# Mutating a minibinder against a CinA C-terminal domain-containing protein

The target, a CinA C-terminal domain-containing protein from Propionibacteriaceae: MIRGADGAAESAGLDEVPSPAAARLIGLLCAGGWTLATCESLTGGGIGATLTSVPGASTVFRGGLITYASDLKASLAGVDADFIAEHGVINGRTAQEMAIGAASSCRADIGLSCTGVAGPDGEDGEAPGTVWLGLALPTGWDDRIRGRLLRLHGERGQIRAQTISSALAWLSECLGEAPRATDKTS

The starting binder, 65 residues long: MTPDELFEILQEIPERYKDADVMEINYYRKKGFELVTIYPPGSPYYRVIIIDLATGELIEREKRR

Folding the sequences together gives this model.
């Protein structure tokens, strides 16, 4: 009997091996001098937990919000309450506003968010595996406020895990774009 | 334009790309307009959709990344 994923979960907390993706992101944040905050829903704090497994994360990771109930997205993260009431929370705009709210509430340079359907049932007219990531990048970046739609597959735990890894990889990818120095002569 | 009409337009955009497992879609509200920027996977191009919130008229452009 082979259980690769269960083995990783069983070792958490005692002989924890930090996620390479989390370690890479922490390194990028350190190099850039940026702080990060999260606003999580379907992942239940898993992005934050993964980040804090990296020694030295406290220098760049400020913390986050877990806005699991829809009304908390408005009251804690500042997502537009009327929009949520009309359209639900599984959409790109809610994810973007969650990311903005994370950065603002935690006084971080960067906000990273997720909202979506882990399953097994659908939610708000969306199928399991429909996940939106939101990102608020530091002042000076082109297209600072970003959204990414994922159509993930698998069971509830797999969808949650893929969301975590995709969010970390996406932010690292965006930070790899490095803001261009402004050409003051043109 | 009503919030429901705007949401219907915005909901249709991801459906154009329903076979893509990953998409970057950025939404911006500027006075009187909604801007949507779409980055298809693996493309050197992206699309910009500009929605006039007063009339509901749509302009779509393709640009190089």
């Amino acid at each position: 009997m082979i259980r690769g994923a269960d083995g990783a979960a069983e070792s958490a907390g005692l002989d924890e091996v930090p996620s390479p993706a989390a370690a890479r992101l922490i390194g990028l944040l350190c190099a850039g001098g940026w702080t990060l905050a999260t606003c999580e829903s379907l992942t239940g704090g898993g992005i934050g937990a993964t980040l804090t497994s990296v020694p030295g994360a406290s220098t760049v990771f400020r913390g986050g919000l877990i806005t699991y109930a829809s009304d908390l997205k408005a009251s804690l993260a500042g997502v537009d309450a009327d929009f949520i009431a009309e359209h639900g929370v599984i959409n790109g705009r809610t994810a973007q506003e969650m990311a903005i709210g994370a950065a603002s509430s935690c006084r971080a340079d960067i906000g990273l968010s997720c909202t979506g359907v882990a399953g097994p049932d659908g939610e708000d007219g969306e199928a399991p595996g429909t996940v939106w990531l939101g990102l608020a990048l530091p002042t000076g970046w082109d297209d600072r406020i970003r959204g990414r739609l994922l159509r993930l597959h698998g069971e509830r735990g797999q969808i949650r895990a893929q969301t975590i890894s995709s969010a970390l990889a996406w932010l690292s990818e965006c930070l790899g774009e490095a803001p261009r120095a402004t050409d003051k002569t043109s | 334009m009503t919030p429901d009409e705007l949401f219907e337009i915005l909901q249709e955009i991801p459906e154009r790309y329903k076979d893509a497992d990953v998409m970057e879609i950025n939404y911006y509200r500027k006075k009187g307009f909604e801007l949507v920027t779409i980055y298809p996977p693996g493309s050197p191009y992206y699309r910009v959709i500009i929605i006039d919130l007063a009339t509901g008229e749509l302009i779509e452009r393709e640009k190089r990344r």

The binder's first strand pairs with the target strand running from Ile145 to Arg151. Its first helix lies against the target's Phe83, His87 and Trp132, and the target's Arg93, Gln96 and Asp143 offer polar contacts.

All structures and outcomes here are computed predictions, untested by experiment. Each mutant is compared with the parent, the best design up to that point.

## F7L

Phe7, in the binder's first helix, packs against the target's Phe83 and His87. The model predicts impaired binding for F7L and cannot place the mutant confidently. Leucine is hydrophobic but smaller and not flat, so it probably fits these rings less well. The parent is unchanged.

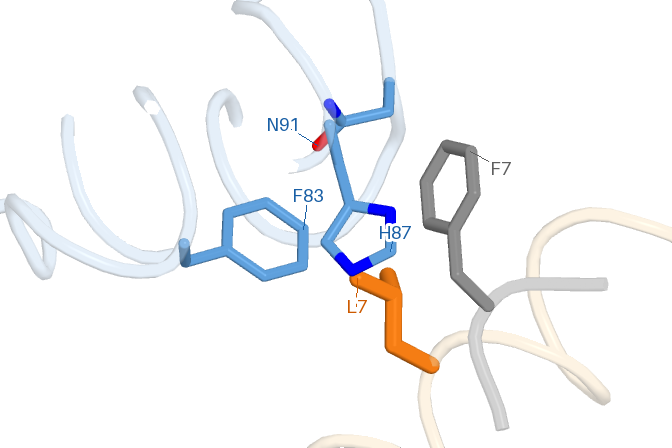
F7L beside the target's Phe83, His87 and Asn91, with the old side chain gray, the new one orange and target residues blue. Here and below, any dashes link polar atoms that lie close in one sampled model; the discussion ignores those that don't recur across predictions.

## F7L+Y17W+Y28F+R29I

Along with Phe7, this mutant replaces Tyr17, whose backbone bonds to the target's Arg151; Tyr28, which rests on the target's Asp143; and Arg29, which lies near the target's like-charged Arg93. The combination is expected to weaken binding greatly, and no reliable pose emerges. The loss exceeds that of F7L alone, suggesting further harm from at least one of the other mutations.

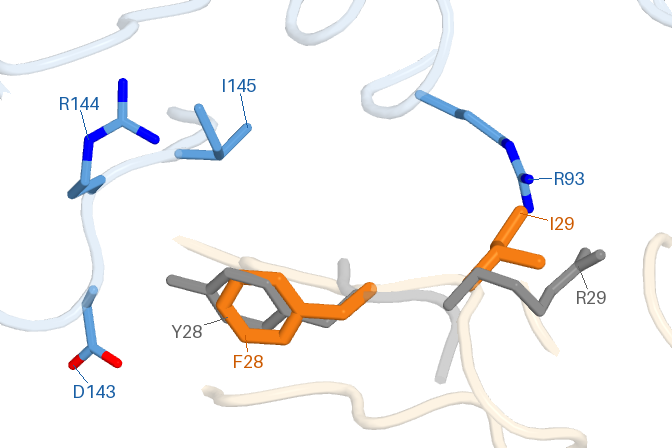
Y28F and R29I, overlaid on the parent's pose, with the target's Arg93, Asp143, Arg144 and Ile145.

## E24L

Glu24, on the binder's first strand, only grazes the target's Arg146, Gly147, Arg148 and Trp170. The model flags E24L as probably far looser than the parent, with an uncertain binding mode. Such light contacts hardly explain the loss, but a carboxylate between two arginines may supply an attraction that leucine cannot.

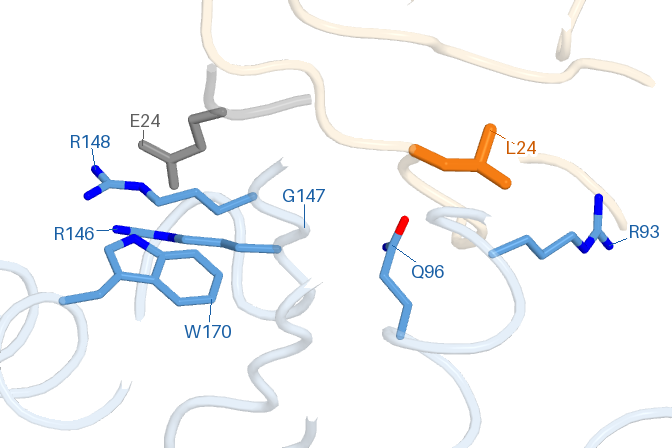
E24L, overlaid on the parent's pose, with target residues including Arg146, Arg148 and Trp170.

## P14V

Pro14, in the binder's first helix, packs against the target's Trp132 and Leu149 and makes a backbone hydrogen bond to Arg151. P14V gives a large gain in predicted affinity and becomes the parent.

The pose shifts, and Val14 keeps only the Trp132 contact. The backbone of the binder's Lys18 now bonds to the target's Arg151, while the binder's Tyr17 loses that bond and its Tyr27 leaves Trp132. Removing proline's backbone constraint may let the binder settle more favorably.

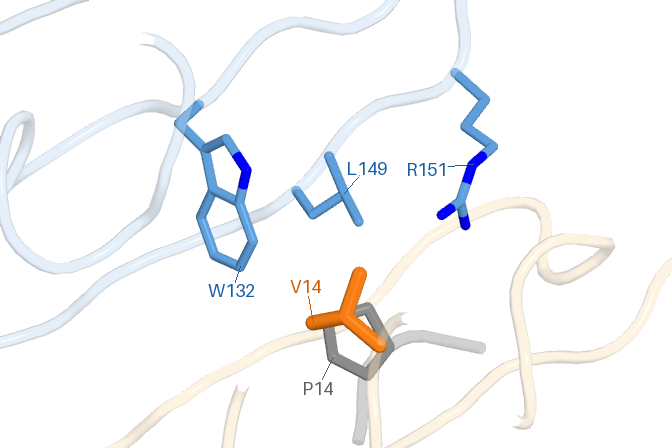
P14V with the target's Trp132, Leu149 and Arg151.

## M23I

Met23, on the binder's first strand, pairs backbone to backbone with the target's Leu149 and packs against it. In the M23I mutant, predicted recognition of the target is much improved, and the mutation is kept.

Ile23 makes the same contacts. Elsewhere, the backbones of the binder's Val14 and Tyr17 bond to the target's Arg151, and the binder's Asn26 trades packing on Arg146 for a hydrogen bond to Asp143. Beta-branched isoleucine favors strands and may steady the pairing edge.

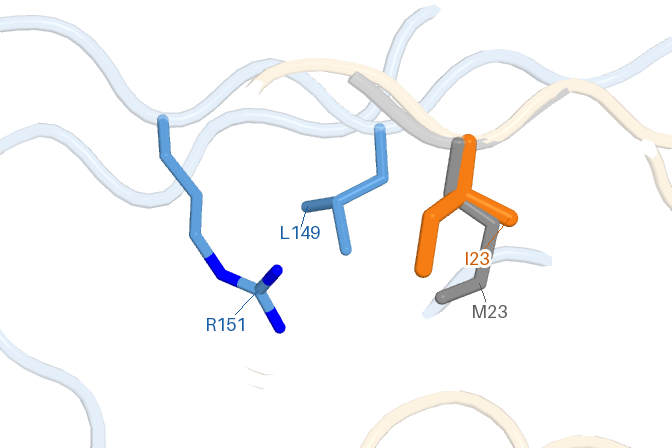
M23I with the target's Leu149 and Arg151.

## I25E

The binder's Ile25 packs against the target's Trp132 and Gly147 and pairs with the Gly147 backbone. In silico, the affinity of I25E is on par with the parent's, so the parent stays.

Glu25 preserves the pairing and the Trp132 contact and adds a hydrogen bond to the target's Gln96. That bond may just offset the cost of partly burying a charge.

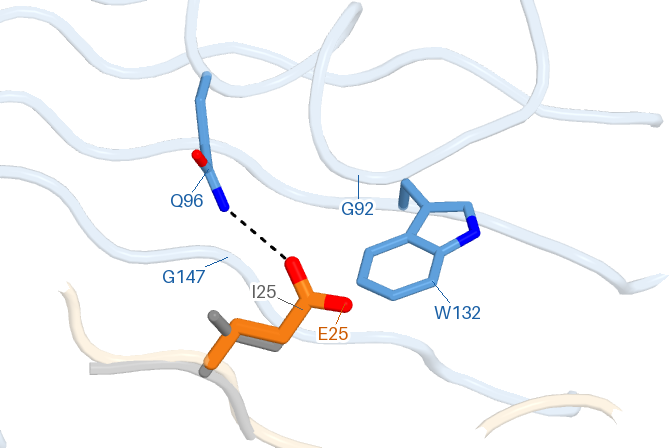
I25E with the target's Gly92, Gln96, Trp132 and Gly147.

## F7K

In the current parent, Phe7 contacts the target's Phe83, His87 and Asn91. The model predicts severely impaired binding for F7K and finds no convincing pose. Like leucine, lysine lacks the ring that seems to suit this patch, and it also brings a positive charge near the target's Arg93.

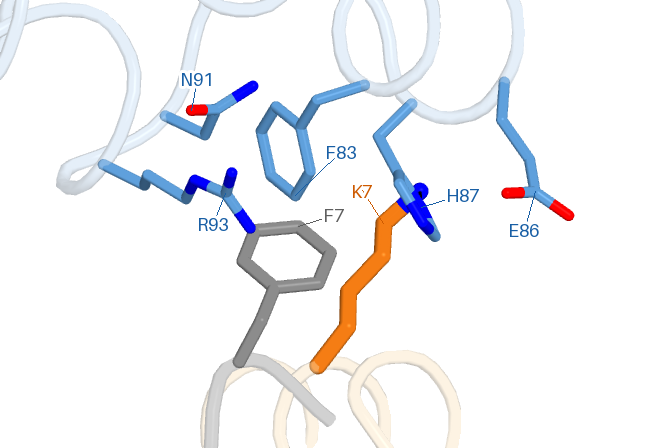
F7K with the target's Phe83, Glu86, His87, Asn91 and Arg93.

## K31M

Lys31, in a binder loop, lightly brushes the target's Asp142, Ala181 and Thr182. K31M is expected to weaken binding sharply. Met31 still skims Asp142, so the contacts explain little. Lost attraction to the target's acidic Asp142 and Asp143 is one possibility.

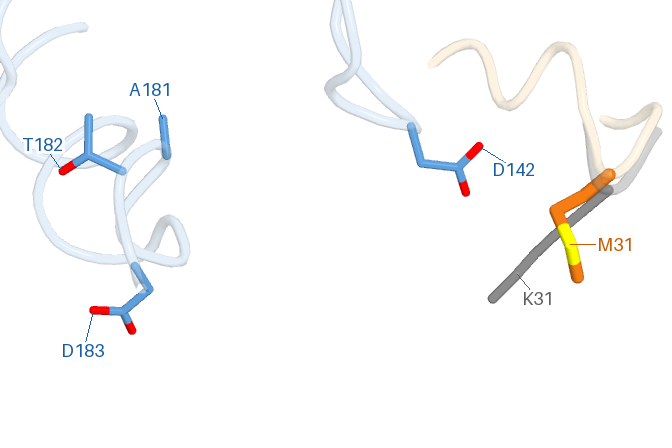
K31M with the target's Asp142, Ala181, Thr182 and Asp183.

## P3K+I25E+N26R+I50L

In the binder, Pro3 grazes the target's Arg93, Ile25 lies against Trp132 and Gly147, Asn26 hydrogen-bonds to Asp143, and Ile50, on the third strand, rests on Lys184. The model flags this mutant as probably tighter than the parent, and all four mutations are carried forward.

Lys3 packs on the target's Arg93, Glu25 bonds to Gln96, and Leu50 makes no stable contact. Arg26 forms salt bridges with the target's Asp143 and Glu177 while lying against the like-charged Arg146. The binder's Glu24 gains a hydrogen bond to Trp170, while its Val14, Tyr17 and Ala20 lose their backbone bonds to Arg151. The new salt bridges are a plausible source of the gain, since I25E alone is neutral, but the credit cannot be assigned to one mutation.

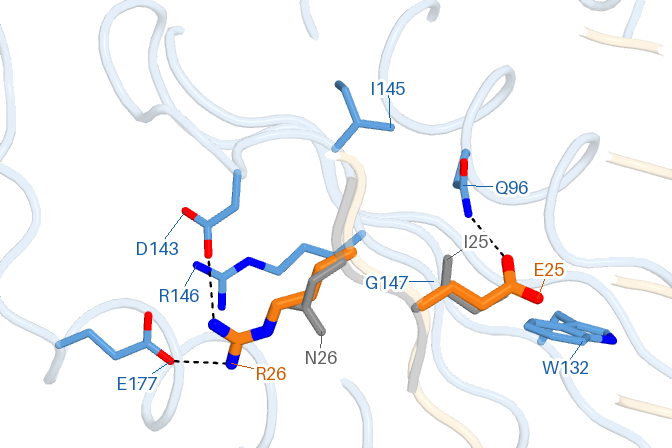
I25E and N26R with target residues including Gln96, Trp132, Asp143, Arg146 and Glu177.

## Y27F

The binder's Tyr27 pairs with the backbone of the target's Ile145. Y27F leaves predicted affinity about level and is not adopted. Phe27 keeps the pairing, which suggests that the hydroxyl contributes little.

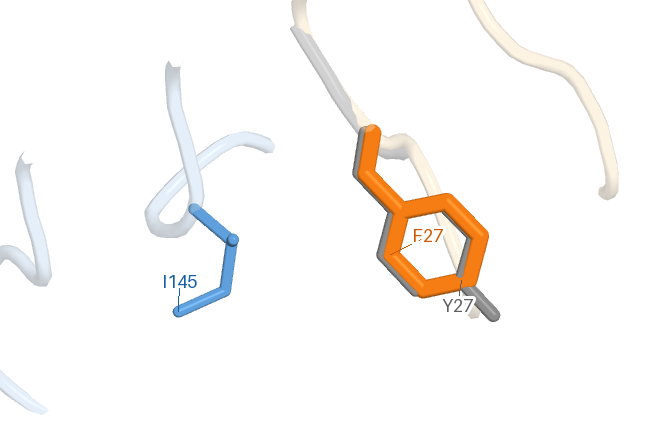
Y27F with the target's Ile145.

## F7Y+K18R+D21I+E24W

The binder's Phe7 now contacts the target's Phe83, His87, Asn91 and Arg93. Its Lys18 and Asp21 make backbone bonds to Arg151, and its Glu24 forms a salt bridge with Arg148 and a hydrogen bond with Trp170. In this mutant, predicted recognition is far poorer than in the parent, and the pose cannot be trusted.

Tryptophan removes the charge at position 24, as leucine does, and tyrosine adds a hydroxyl to a closely packed ring. Either could contribute, but the four effects cannot be separated.

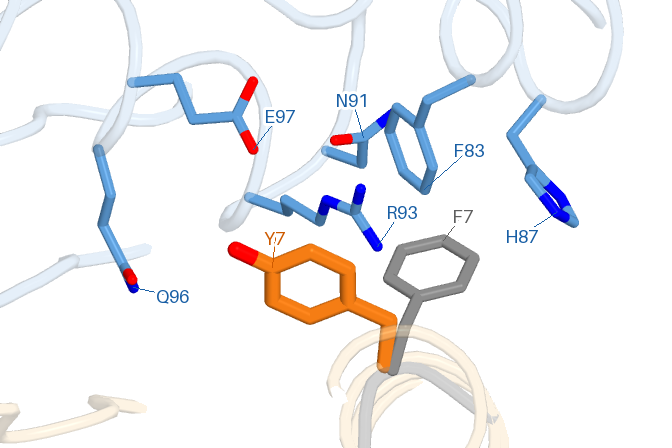
F7Y, overlaid on the parent's pose, with target residues including Phe83, His87, Asn91 and Arg93.

## E8N+V14F+E25Q+K31E

The binder's Glu8 grazes the target's His87, its Val14 and Glu25 pack on Trp132, and its Lys31 rests on Asp142. Glu25 also bonds to the target's Gln96. In silico, this mutant's affinity declines relative to the parent's.

Asn8 has no lasting contact, and Phe14 stays on the target's Trp132. Gln25 keeps its packing and strand pairing but loses the Gln96 bond, while Glu31 puts a negative charge beside the target's Asp142. That repulsion would fit the K31M result, although it is not isolated here.

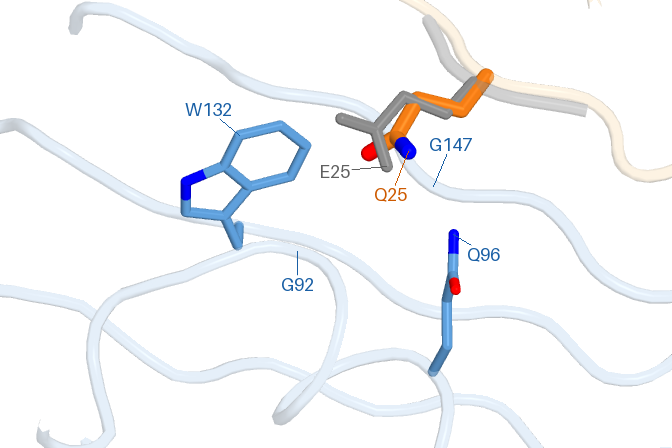
E25Q with the target's Gly92, Gln96, Trp132 and Gly147.

## D21E+E24A+R26F+K30T

In the binder, Asp21 pairs with the target's Arg151, Glu24 engages Arg148 and Trp170, Arg26 bridges Asp143 and Glu177, and Lys30 brushes Asp142. The model predicts greatly impaired binding for this combination.

The pose shifts. Glu21 loses the backbone pairing, Ala24 merely skims the target's Gly147, and Thr30 makes no steady contact. Phe26 packs against the target's Asp143 and Arg146 without salt bridges. The binder's Glu25 also loses Gln96, though its Val14 regains a backbone bond to Arg151. The combined polar losses are the likely cause.

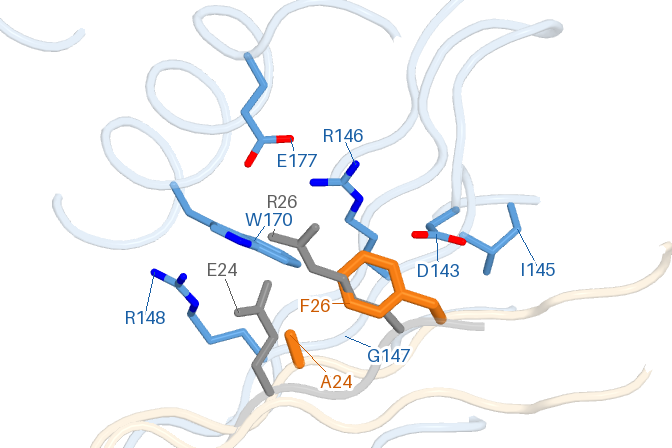
R26F and E24A with target residues including Asp143, Arg146, Arg148, Trp170 and Glu177.

## Y17N

Tyr17, in a binder loop, has only slight contact with the target's Arg151. Y17N is expected to leave binding about as it is, and the parent stays. Asn17 is equally peripheral, and the binder's Ala20 regains a backbone bond to Arg151. This side chain appears to matter little.

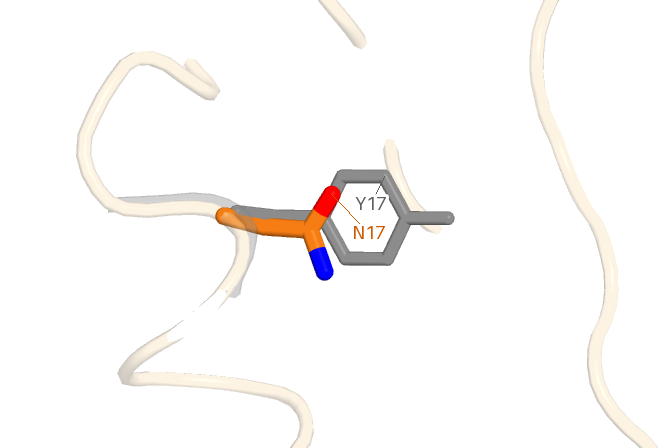
Y17N, with no target residue near enough to be drawn.

## R26F

The binder's Arg26 forms salt bridges with the target's Asp143 and Glu177 and lies against Arg146. The model flags R26F as probably much looser than the parent.

Phe26 packs on the target's Asp143 and Arg146, and the backbones of the binder's Tyr17 and Ala20 bond to Arg151 again. These contacts apparently cannot replace the salt bridges, which suggests that the charge is valuable despite the neighboring Arg146.

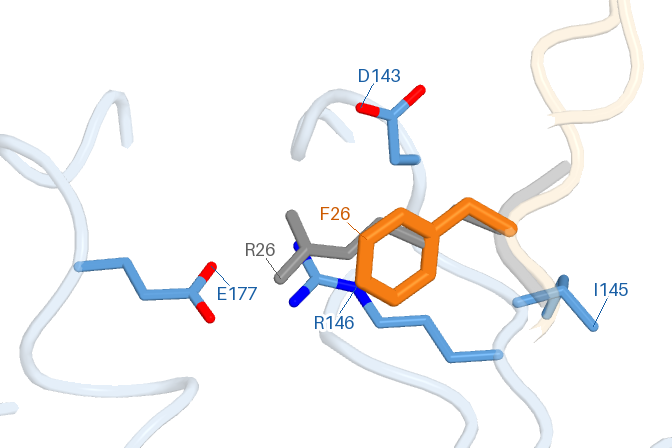
R26F with the target's Asp143, Ile145, Arg146 and Glu177.

## P3K+P14V+M23I+I25E+N26R+I50L

The best design carries these six mutations. Its interface is modelled with confidence, and it is predicted to bind far better than the starting binder.

Its sequence: MTKDELFEILQEIVERYKDADVIEERYYRKKGFELVTIYPPGSPYYRVILIDLATGELIEREKRR

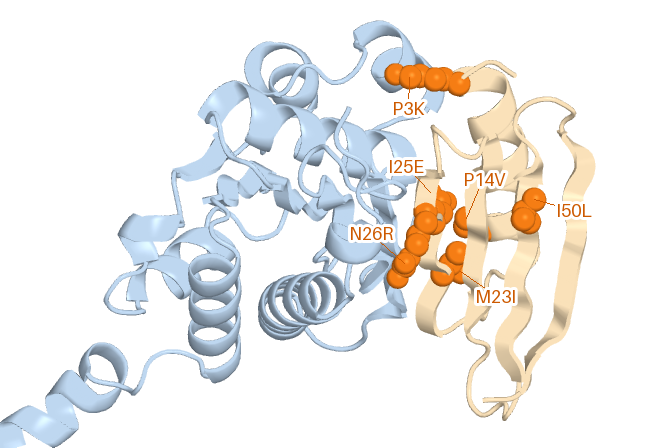
The final complex, with the target pale blue, the binder pale orange and side chains that differ from the start as orange spheres.

## What the target wants

The predictions favor a binder strand whose residues 21, 23, 25 and 27 pair with the backbones of the target's Arg151, Leu149, Gly147 and Ile145. Along it, they favor isoleucine at 23 against Leu149, glutamate at 24 for Arg148 and Trp170, and arginine at 26 for Asp143 and Glu177. Off the strand, they favor phenylalanine at 7 against the target's Phe83 and His87, valine rather than proline at 14 against Trp132, and lysine at 31 near Asp142.

There is latitude at binder position 25 (isoleucine or glutamate), 27 (tyrosine or phenylalanine) and 17 (tyrosine or asparagine). The models argue against removing the binder's ring at 7 or replacing its charges at 24, 26 and 31 with hydrophobic side chains, even where the existing contact looks slight.